Designing a minibinder against NusG

How can a small helical protein cover a surface that mixes oily side chains with acids and bases? It has to shield the hydrophobic groups from water while leaving the charged ones either solvated or suitably paired. That is the problem posed by this site on the transcription termination/antitermination protein NusG from Verrucomicrobiota. All structures and outcomes here are computed, and none is confirmed by experiment.

Target sequence: MTDTALWYCVRTKPKNERLTSQLLRMEVGLAVFCPFIRFERARRTGRTWVTEAMFPGYIFARMDYSTQSRHVRSIRGVLTIVGFGDSPTVVPEEIVEDLRREVQDGETIVIQPQIEIGEEVNVIAGPFQGLRAVVSRVLPARERVAVLLEVLGMEREVEVSTKAVLPDQPHPMCKE

Starting binder: HKEEIKKELIKEAREILKSPSLPPAFRDILENALEDLKEGGDIEEVALTLSWIERIERRARNR

The predicted pose of the binder on its target:
């Protein structure tokens, strides 16, 4: 009999991703993958580092569904195993492996802020090259930012690629 | 403003949800993130989650 375990997506109670992952590992003996992101959040009075689940409310667990799913569903923090009707949805192993490579050993990827709202940047490409601008919006999913810049004595908001701007400061040397 | 950013994220998520290459588990995750956004959830968190789901869709579409 060969290994019949596959990866599934488990929906958890809010903010219970880490605890539920530990319980699945310890009480059911599953391989569990629960990626997190750590990033800096801008505040009016400063910046704060936060750590959040990459997929809030969801973790990935490798199980033999027919023999283990009932036990998994009984674990504290588990709401359901993602699926349609009574059929669970398998997560392709290559996707889990790709994500694991992104987060390396720690299951947490640190998102270094390259560009922040309110930050003054230099435009280094495109029709506005050479101008200074202030970041007004960040659109990470599209790899774009909106910047406020002065054209002909008037302030305008334009959307540009994140690759087209460069902030003045490299990055913080030390927290605190 | 914040409302413009929300509208843009929703628009991007809808485009991703149209893709037949997006694995079904990530549809559930994305739909849940959109509901959180509409209920006043954290815009930056949703944007980061969306960016990861877009990467997953892109890799699945390419092989």
């Amino acid at each position: 009999m060969t290994d019949t375990a596959l990866w599934y997506c488990v929906r958890t109670k809010p903010k219970n991703e880490r605890l539920t992952s530990q319980l699945l590992r310890m009480e059911v003996g599953l391989a569990v993958f629960c990626p997190f992101i750590r990033f800096e959040r801008a505040r009016r009075t400063g910046r704060t580092w936060v750590t959040e689940a990459m997929f809030p409310g969801y973790i990935f667990a490798r199980m033999d569904y027919s023999t283990q799913s009932r036990h998994v569903r009984s674990i504290r923090g588990v709401l359901t195993i993602v699926g349609f009707g009574d059929s669970p949805t398998v997560v392709p192993e290559e996707i889990v492996e790709d994500l694991r490579r992104e987060v390396q050993d720690g299951e947490t990827i640190v998102i270094q802020p390259q560009i922040e709202i309110g930050e003054e940047v230099n435009v280094i490409a495109g029709p506005f090259q050479g101008l200074r601008a202030v970041v007004s919006r960040v659109l990470p999913a599209r790899e774009r930012v909106a910047v406020l810049l002065e054209v002909l004595g008037m302030e305008r908001e334009v959307e540009v690629s994140t690759k087209a701007v460069l902030p003045d400061q490299p990055h913080p040397m030390c927290k605190e | 403003h914040k409302e413009e950013i929300k509208k843009e994220l929703i628009k991007e998520a809808r485009e991703i949800l149209k893709s037949p290459s997006l694995p079904p588990a990530f549809r559930d995750i994305l739909e849940n993130a959109l509901e959180d956004l509409k209920e006043g959830g954290d815009i930056e968190e949703v944007a980061l989650t969306l960016s990861w789901i877009e990467r997953i869709e892109r890799r699945a579409r390419n092989r």

Each candidate is made from the running best, initially the starting binder, and compared with it.

1. What happens when I29V in the binder's second helix is combined with L50W in its third? Predicted affinity decreases. Valine still meets the target's F55 and Y58, perhaps less snugly, while neither residue at position 50 keeps a steady contact. The binder also shifts, and its E12 loses a salt bridge to the target's R142. Neither mutation can be blamed alone.

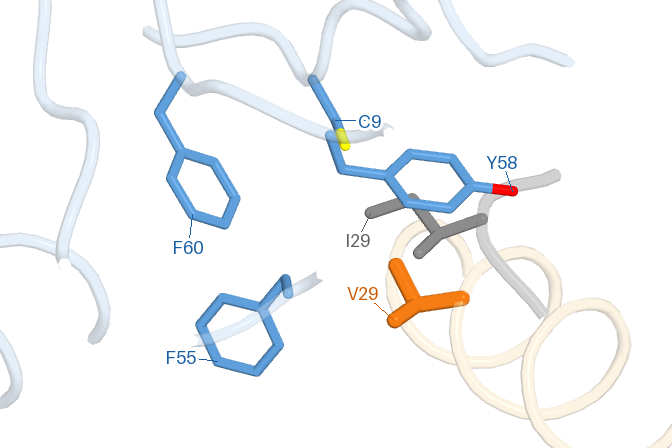
I29V is shown with the old side chain gray, the new one orange, and target residues C9, F55, Y58 and F60 blue. Here and below, any dashes link polar atoms that lie close in one sampled model; the text follows the consensus of the predictions, so the two can differ.

2. How do E44N and L48Y, both in the third helix, fare together? This candidate scores above the start and becomes the running best. Tyrosine keeps leucine's contacts with the target's I37 and F39 and also reaches I111, P170 and P172, while position 44 only grazes the target before and after. The binder shifts and again gives up its E12 salt bridge. The broader packing may help, but the gain belongs to the pair.

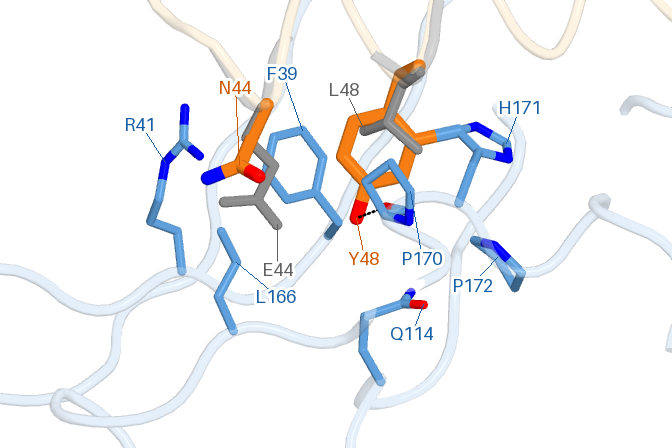
L48Y and E44N appear near target residues F39, R41, P170 and P172, with the old binder laid onto the new pose.

3. Does W52S, which strips a large ring from the third helix, make a difference? Predicted affinity is essentially unchanged, and tryptophan stays. In a shifted pose, serine still touches the target's M54 and F55 but no longer reaches E102 or I109. Tryptophan's extra reach apparently brings little net benefit.

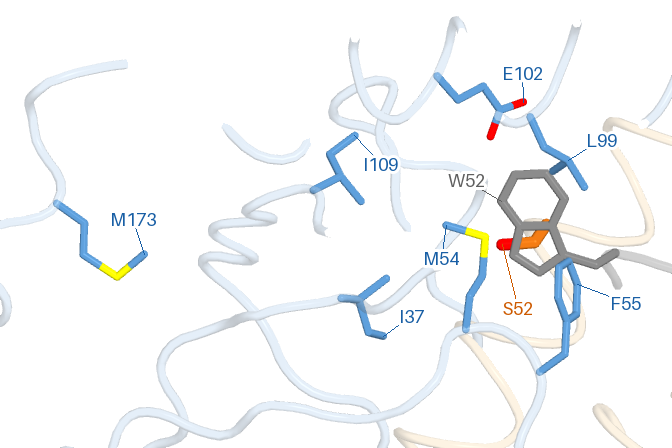
W52S is shown among target residues including M54, F55, E102 and I109.

4. What if two alanines grow, through A25V in the second helix and A47L in the third? The candidate scores below the running best. Valine adds the target's V91 to the existing C9 contact, and position 47 remains without a steady partner. Meanwhile the pose shifts and the binder's I29 loses touch with C9. Crowding there is plausible, although the mutations are not tested separately.

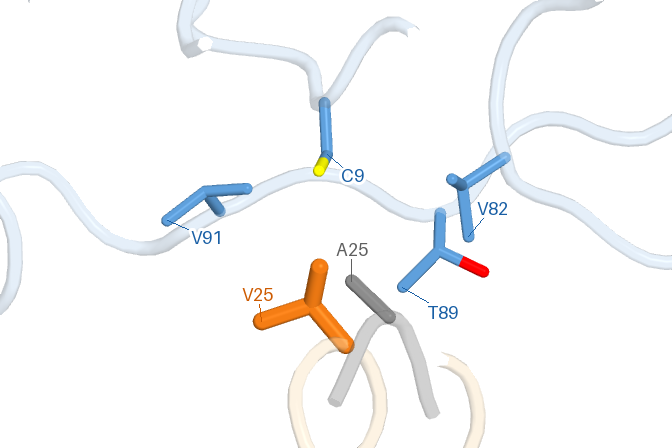
A25V is shown with target residues C9, V82, T89 and V91.

5. What does R59E, a charge reversal late in the third helix, do? Predicted affinity decreases sharply. Arginine only brushes the target's D98 in the running best, but glutamate puts a negative charge beside that acid. Repulsion probably contributes as the binder shifts and its I56 parts from the target's F55.

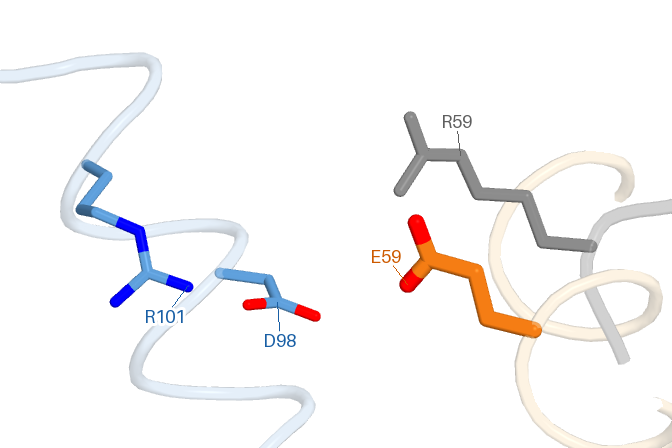
R59E appears beside target residues D98 and R101.

6. And how does the shorter acid of R59D fare? It also scores below the running best, though less severely. Aspartate likewise sits near the target's D98, again suggesting repulsion. Elsewhere, the binder's Y48 and I56 lose their respective contacts with the target's F39 and F55.

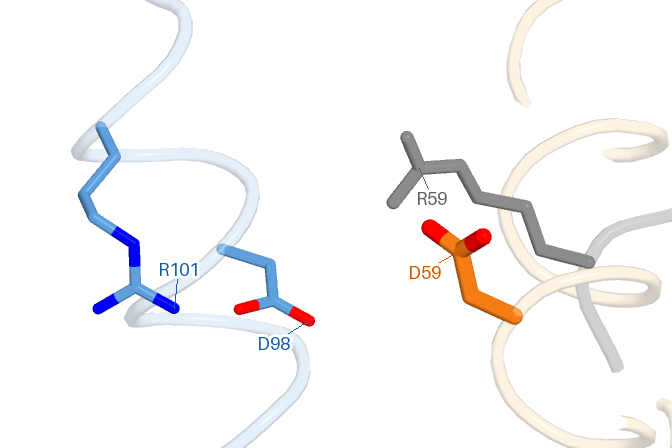
R59D appears beside target residues D98 and R101.

7. What follows from N32V, an exchange of amide for hydrocarbon in the second helix? The result is a large decrease in predicted affinity. Both side chains lie against the target's Y58, but only asparagine can hydrogen-bond to R11, and losing that bond is the likely cost. The binder's E45 also loses contact with the target's P56.

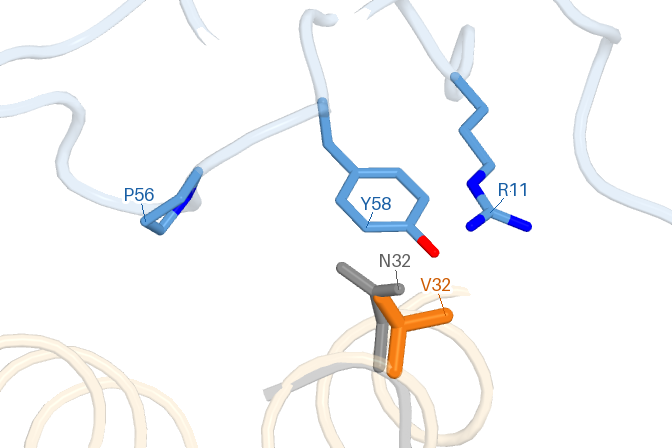
N32V is shown with target residues R11, P56 and Y58.

8. How does the start of the second helix respond to P24K? This candidate scores below the running best. Lysine touches the target's T89 as proline does, and the shifted binder even gains contacts with the target's I117 and V138. The contacts do not explain the decline, though proline's rigidity may help set up the helix.

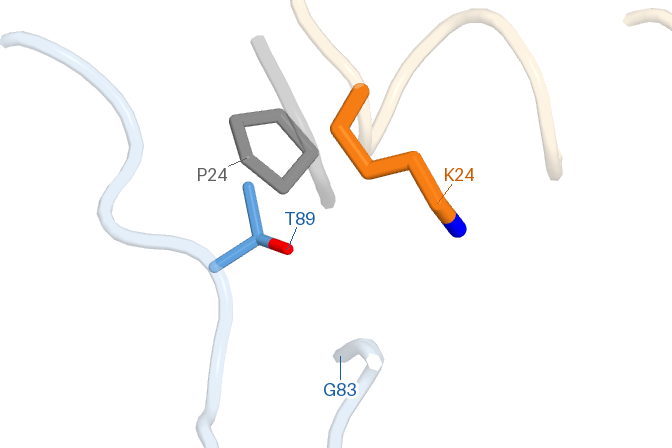
P24K is shown with target residues G83 and T89.

9. What comes of pairing I29D in the second helix with I56A in the third? Predicted affinity decreases steeply, and the binder can no longer be placed reliably. In the running best, I29 rests on the target's C9, F55 and Y58, and I56 on its F55, I95 and L99. Burying a charge and trimming a hydrophobic side chain could each be costly, and their effects cannot be separated here.

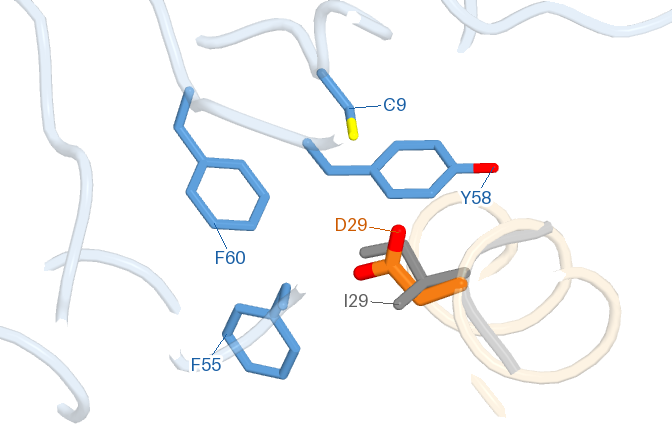
I29D is laid onto the earlier design's pose, beside target residues C9, F55, Y58 and F60.

10. Where does W52F, with its smaller aromatic ring, leave the binder? It scores above the running best and takes its place. Phenylalanine keeps the target's M54 and F55 and trades E102 and I109 for I37 and I111, although the binder's I56 slips off F55. Since serine merely matches tryptophan, the gain probably reflects a better hydrophobic fit rather than smaller size alone.

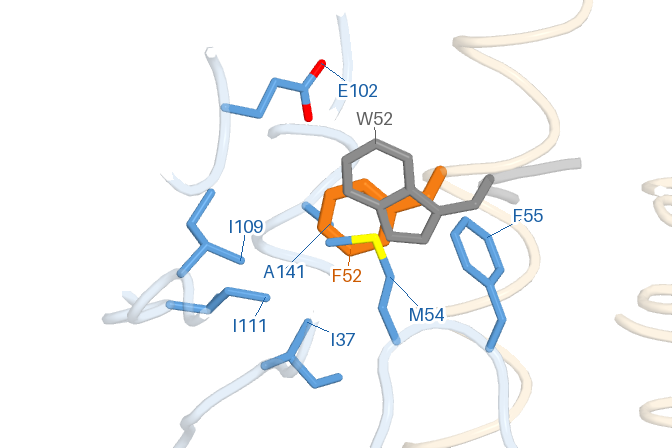
W52F is shown among target residues including I37, M54, F55, E102, I109 and I111.

11. What is the effect of F26N in the second helix? The candidate scores far below the running best, and its placement on the target becomes uncertain. Phenylalanine nestles against the target's F55, F60 and I95. A small polar amide is presumably a poor substitute among such oily neighbours.

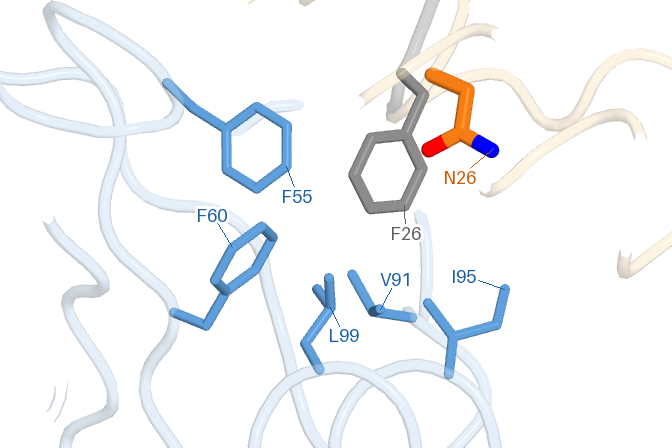
F26N is laid onto the earlier design's pose, near target residues F55, F60, V91, I95 and L99.

12. What about I29E, with no accompanying mutation? Predicted affinity decreases greatly, and again no dependable pose emerges. Isoleucine's place against the target's C9, F55 and Y58 seems unsuited to a carboxylate, which is costly to remove from water. That reading also fits the earlier candidate carrying aspartate here.

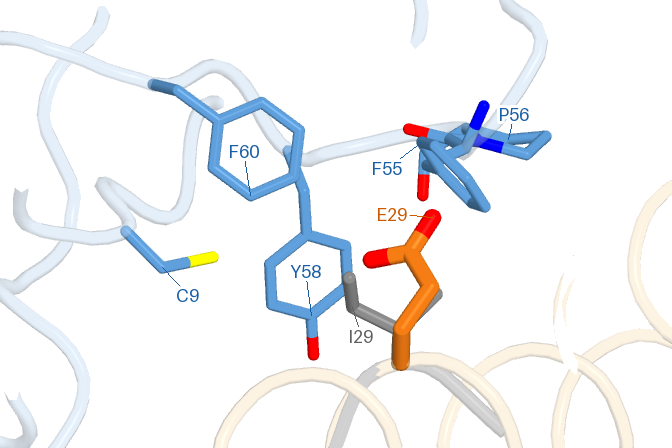
I29E is laid onto the earlier design's pose, near target residues C9, F55, P56, Y58 and F60.

13. Does it matter if Y48L restores the original leucine? The candidate scores about level with the running best, so tyrosine stays. Both residues now touch the target's I37, F39 and I111. With F52 in the binder, either seems sufficient, which is a reason for caution in crediting tyrosine alone for the earlier paired gain.

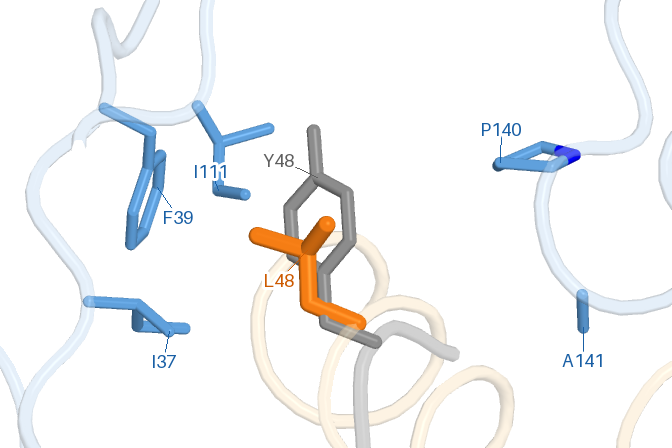
Y48L is shown with target residues I37, F39, I111, P140 and A141.

14. How does the third helix take to E45I? Predicted affinity increases, making this the running best. Glutamate lies against the target's P56 and E52, the latter a like charge. Isoleucine still touches E52 and exchanges P56 for F39, so it probably relieves repulsion while adding packing against an aromatic ring.

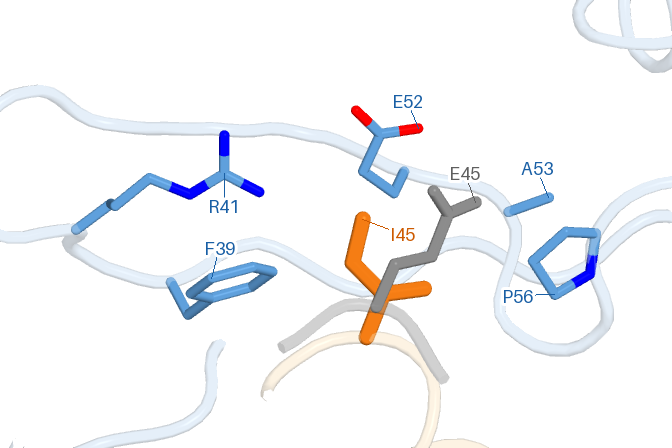
E45I is shown with target residues F39, R41, E52, A53 and P56.

15. What happens when R59H introduces a mostly neutral ring? This candidate scores far below the running best. By now arginine forms salt bridges with the target's D98 and E102, whereas histidine lies against P92 in a shifted pose. The binder's I56 also loses the target's L99. Taken with the acidic replacements, this suggests that position 59 needs a long, positive side chain.

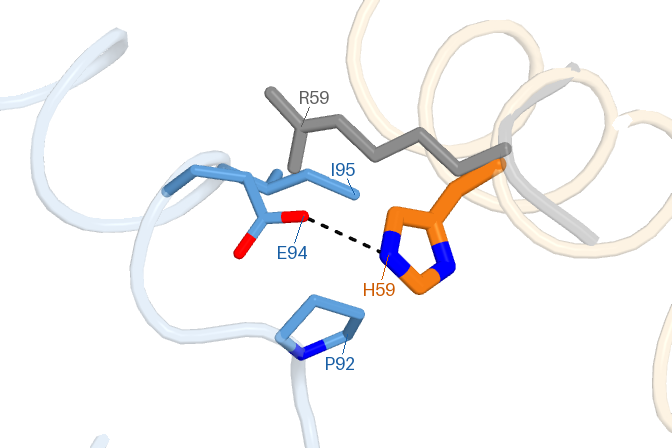
R59H appears near target residues P92, E94 and I95, with the old binder laid onto the new pose.

16. One helical turn earlier, what does R55Q do? Predicted affinity decreases sharply. Arginine's salt bridge to the target's E102 disappears, and the binder adopts a different pose with glutamine against the target's F55 and M173. The charge pair may help hold the third helix in position.

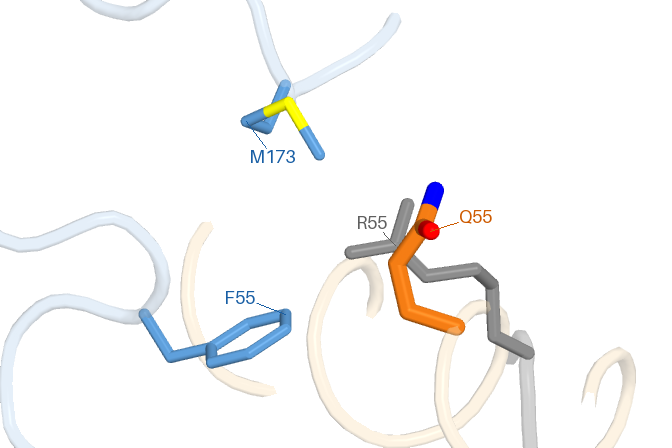
R55Q appears near target residues F55 and M173, with the old binder laid onto the new pose.

17. How does P23E play out in the loop before the second helix? Predicted affinity holds roughly steady, and proline is retained. Glutamate preserves the contact with the target's I95 and adds P92. A loop position may let the charged tip stay in water.

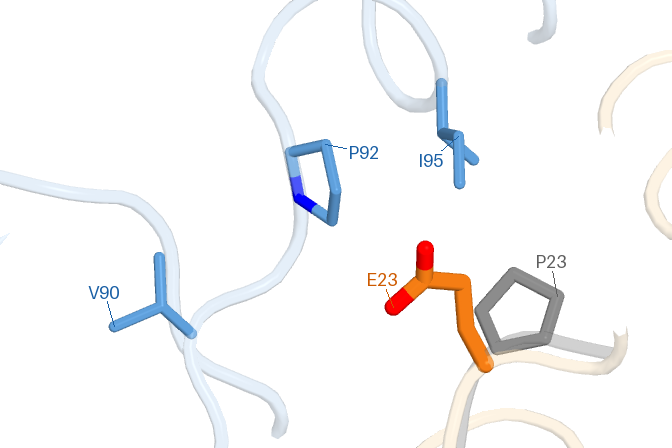
P23E is shown with target residues V90, P92 and I95.

18. What does the charge reversal R55E bring to the third helix? It scores far below the running best. The salt bridge to the target's E102 is lost, and glutamate ends up against the target's F55 and M173 in a different pose. Neutral glutamine behaves similarly, so losing arginine may be explanation enough.

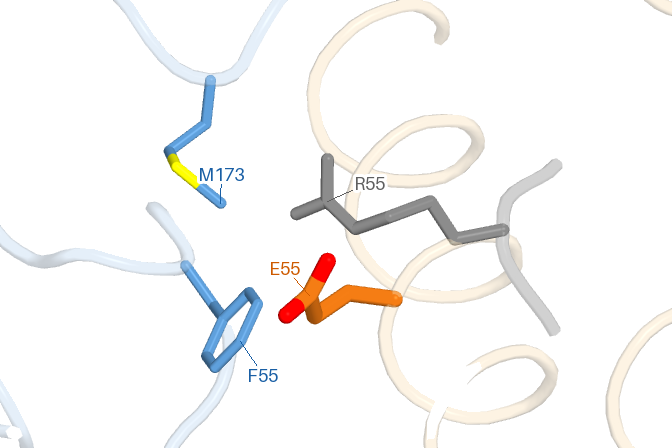
R55E appears near target residues F55 and M173, with the old binder laid onto the new pose.

The best design overall is candidate 14, which carries E44N, E45I, L48Y and W52F. It scores far above the start, and its interface is predicted with confidence.

Final binder: HKEEIKKELIKEAREILKSPSLPPAFRDILENALEDLKEGGDINIVAYTLSFIERIERRARNR

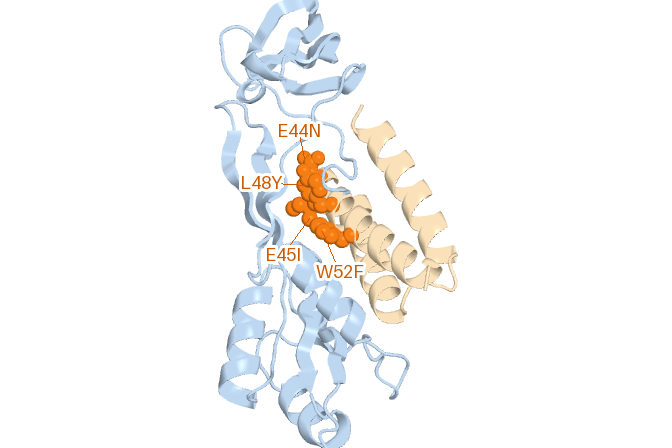
The whole final complex shows the target in pale blue and the binder in pale orange, with side chains that differ from the start as orange spheres.

So what does this target want from a binder? The predictions favor a hydrophobic centre, with the binder's F26, I29, F52 and I53 gathered around the target's F55, and the binder's I56 against the target's I95 and L99. Phenylalanine is the best of the residues tried at position 52. Beside the target's F39, they favor isoleucine over glutamate at binder position 45 and accept tyrosine or leucine at 48.

Around that centre, the predictions favor matched polar partners: the binder's N32 for the target's R11, and arginines at 55 and 59 for the acidic patch of D98 and E102. Hydrogen bonds from the binder's D28 and T49 and a salt bridge from its D42 appear in both the starting and final models, though no mutation tests them. The changes to avoid are those that put polar groups at 26 or 29, remove the hydrogen bond at 32, replace either of those arginines, or set an acid beside one of the target's own.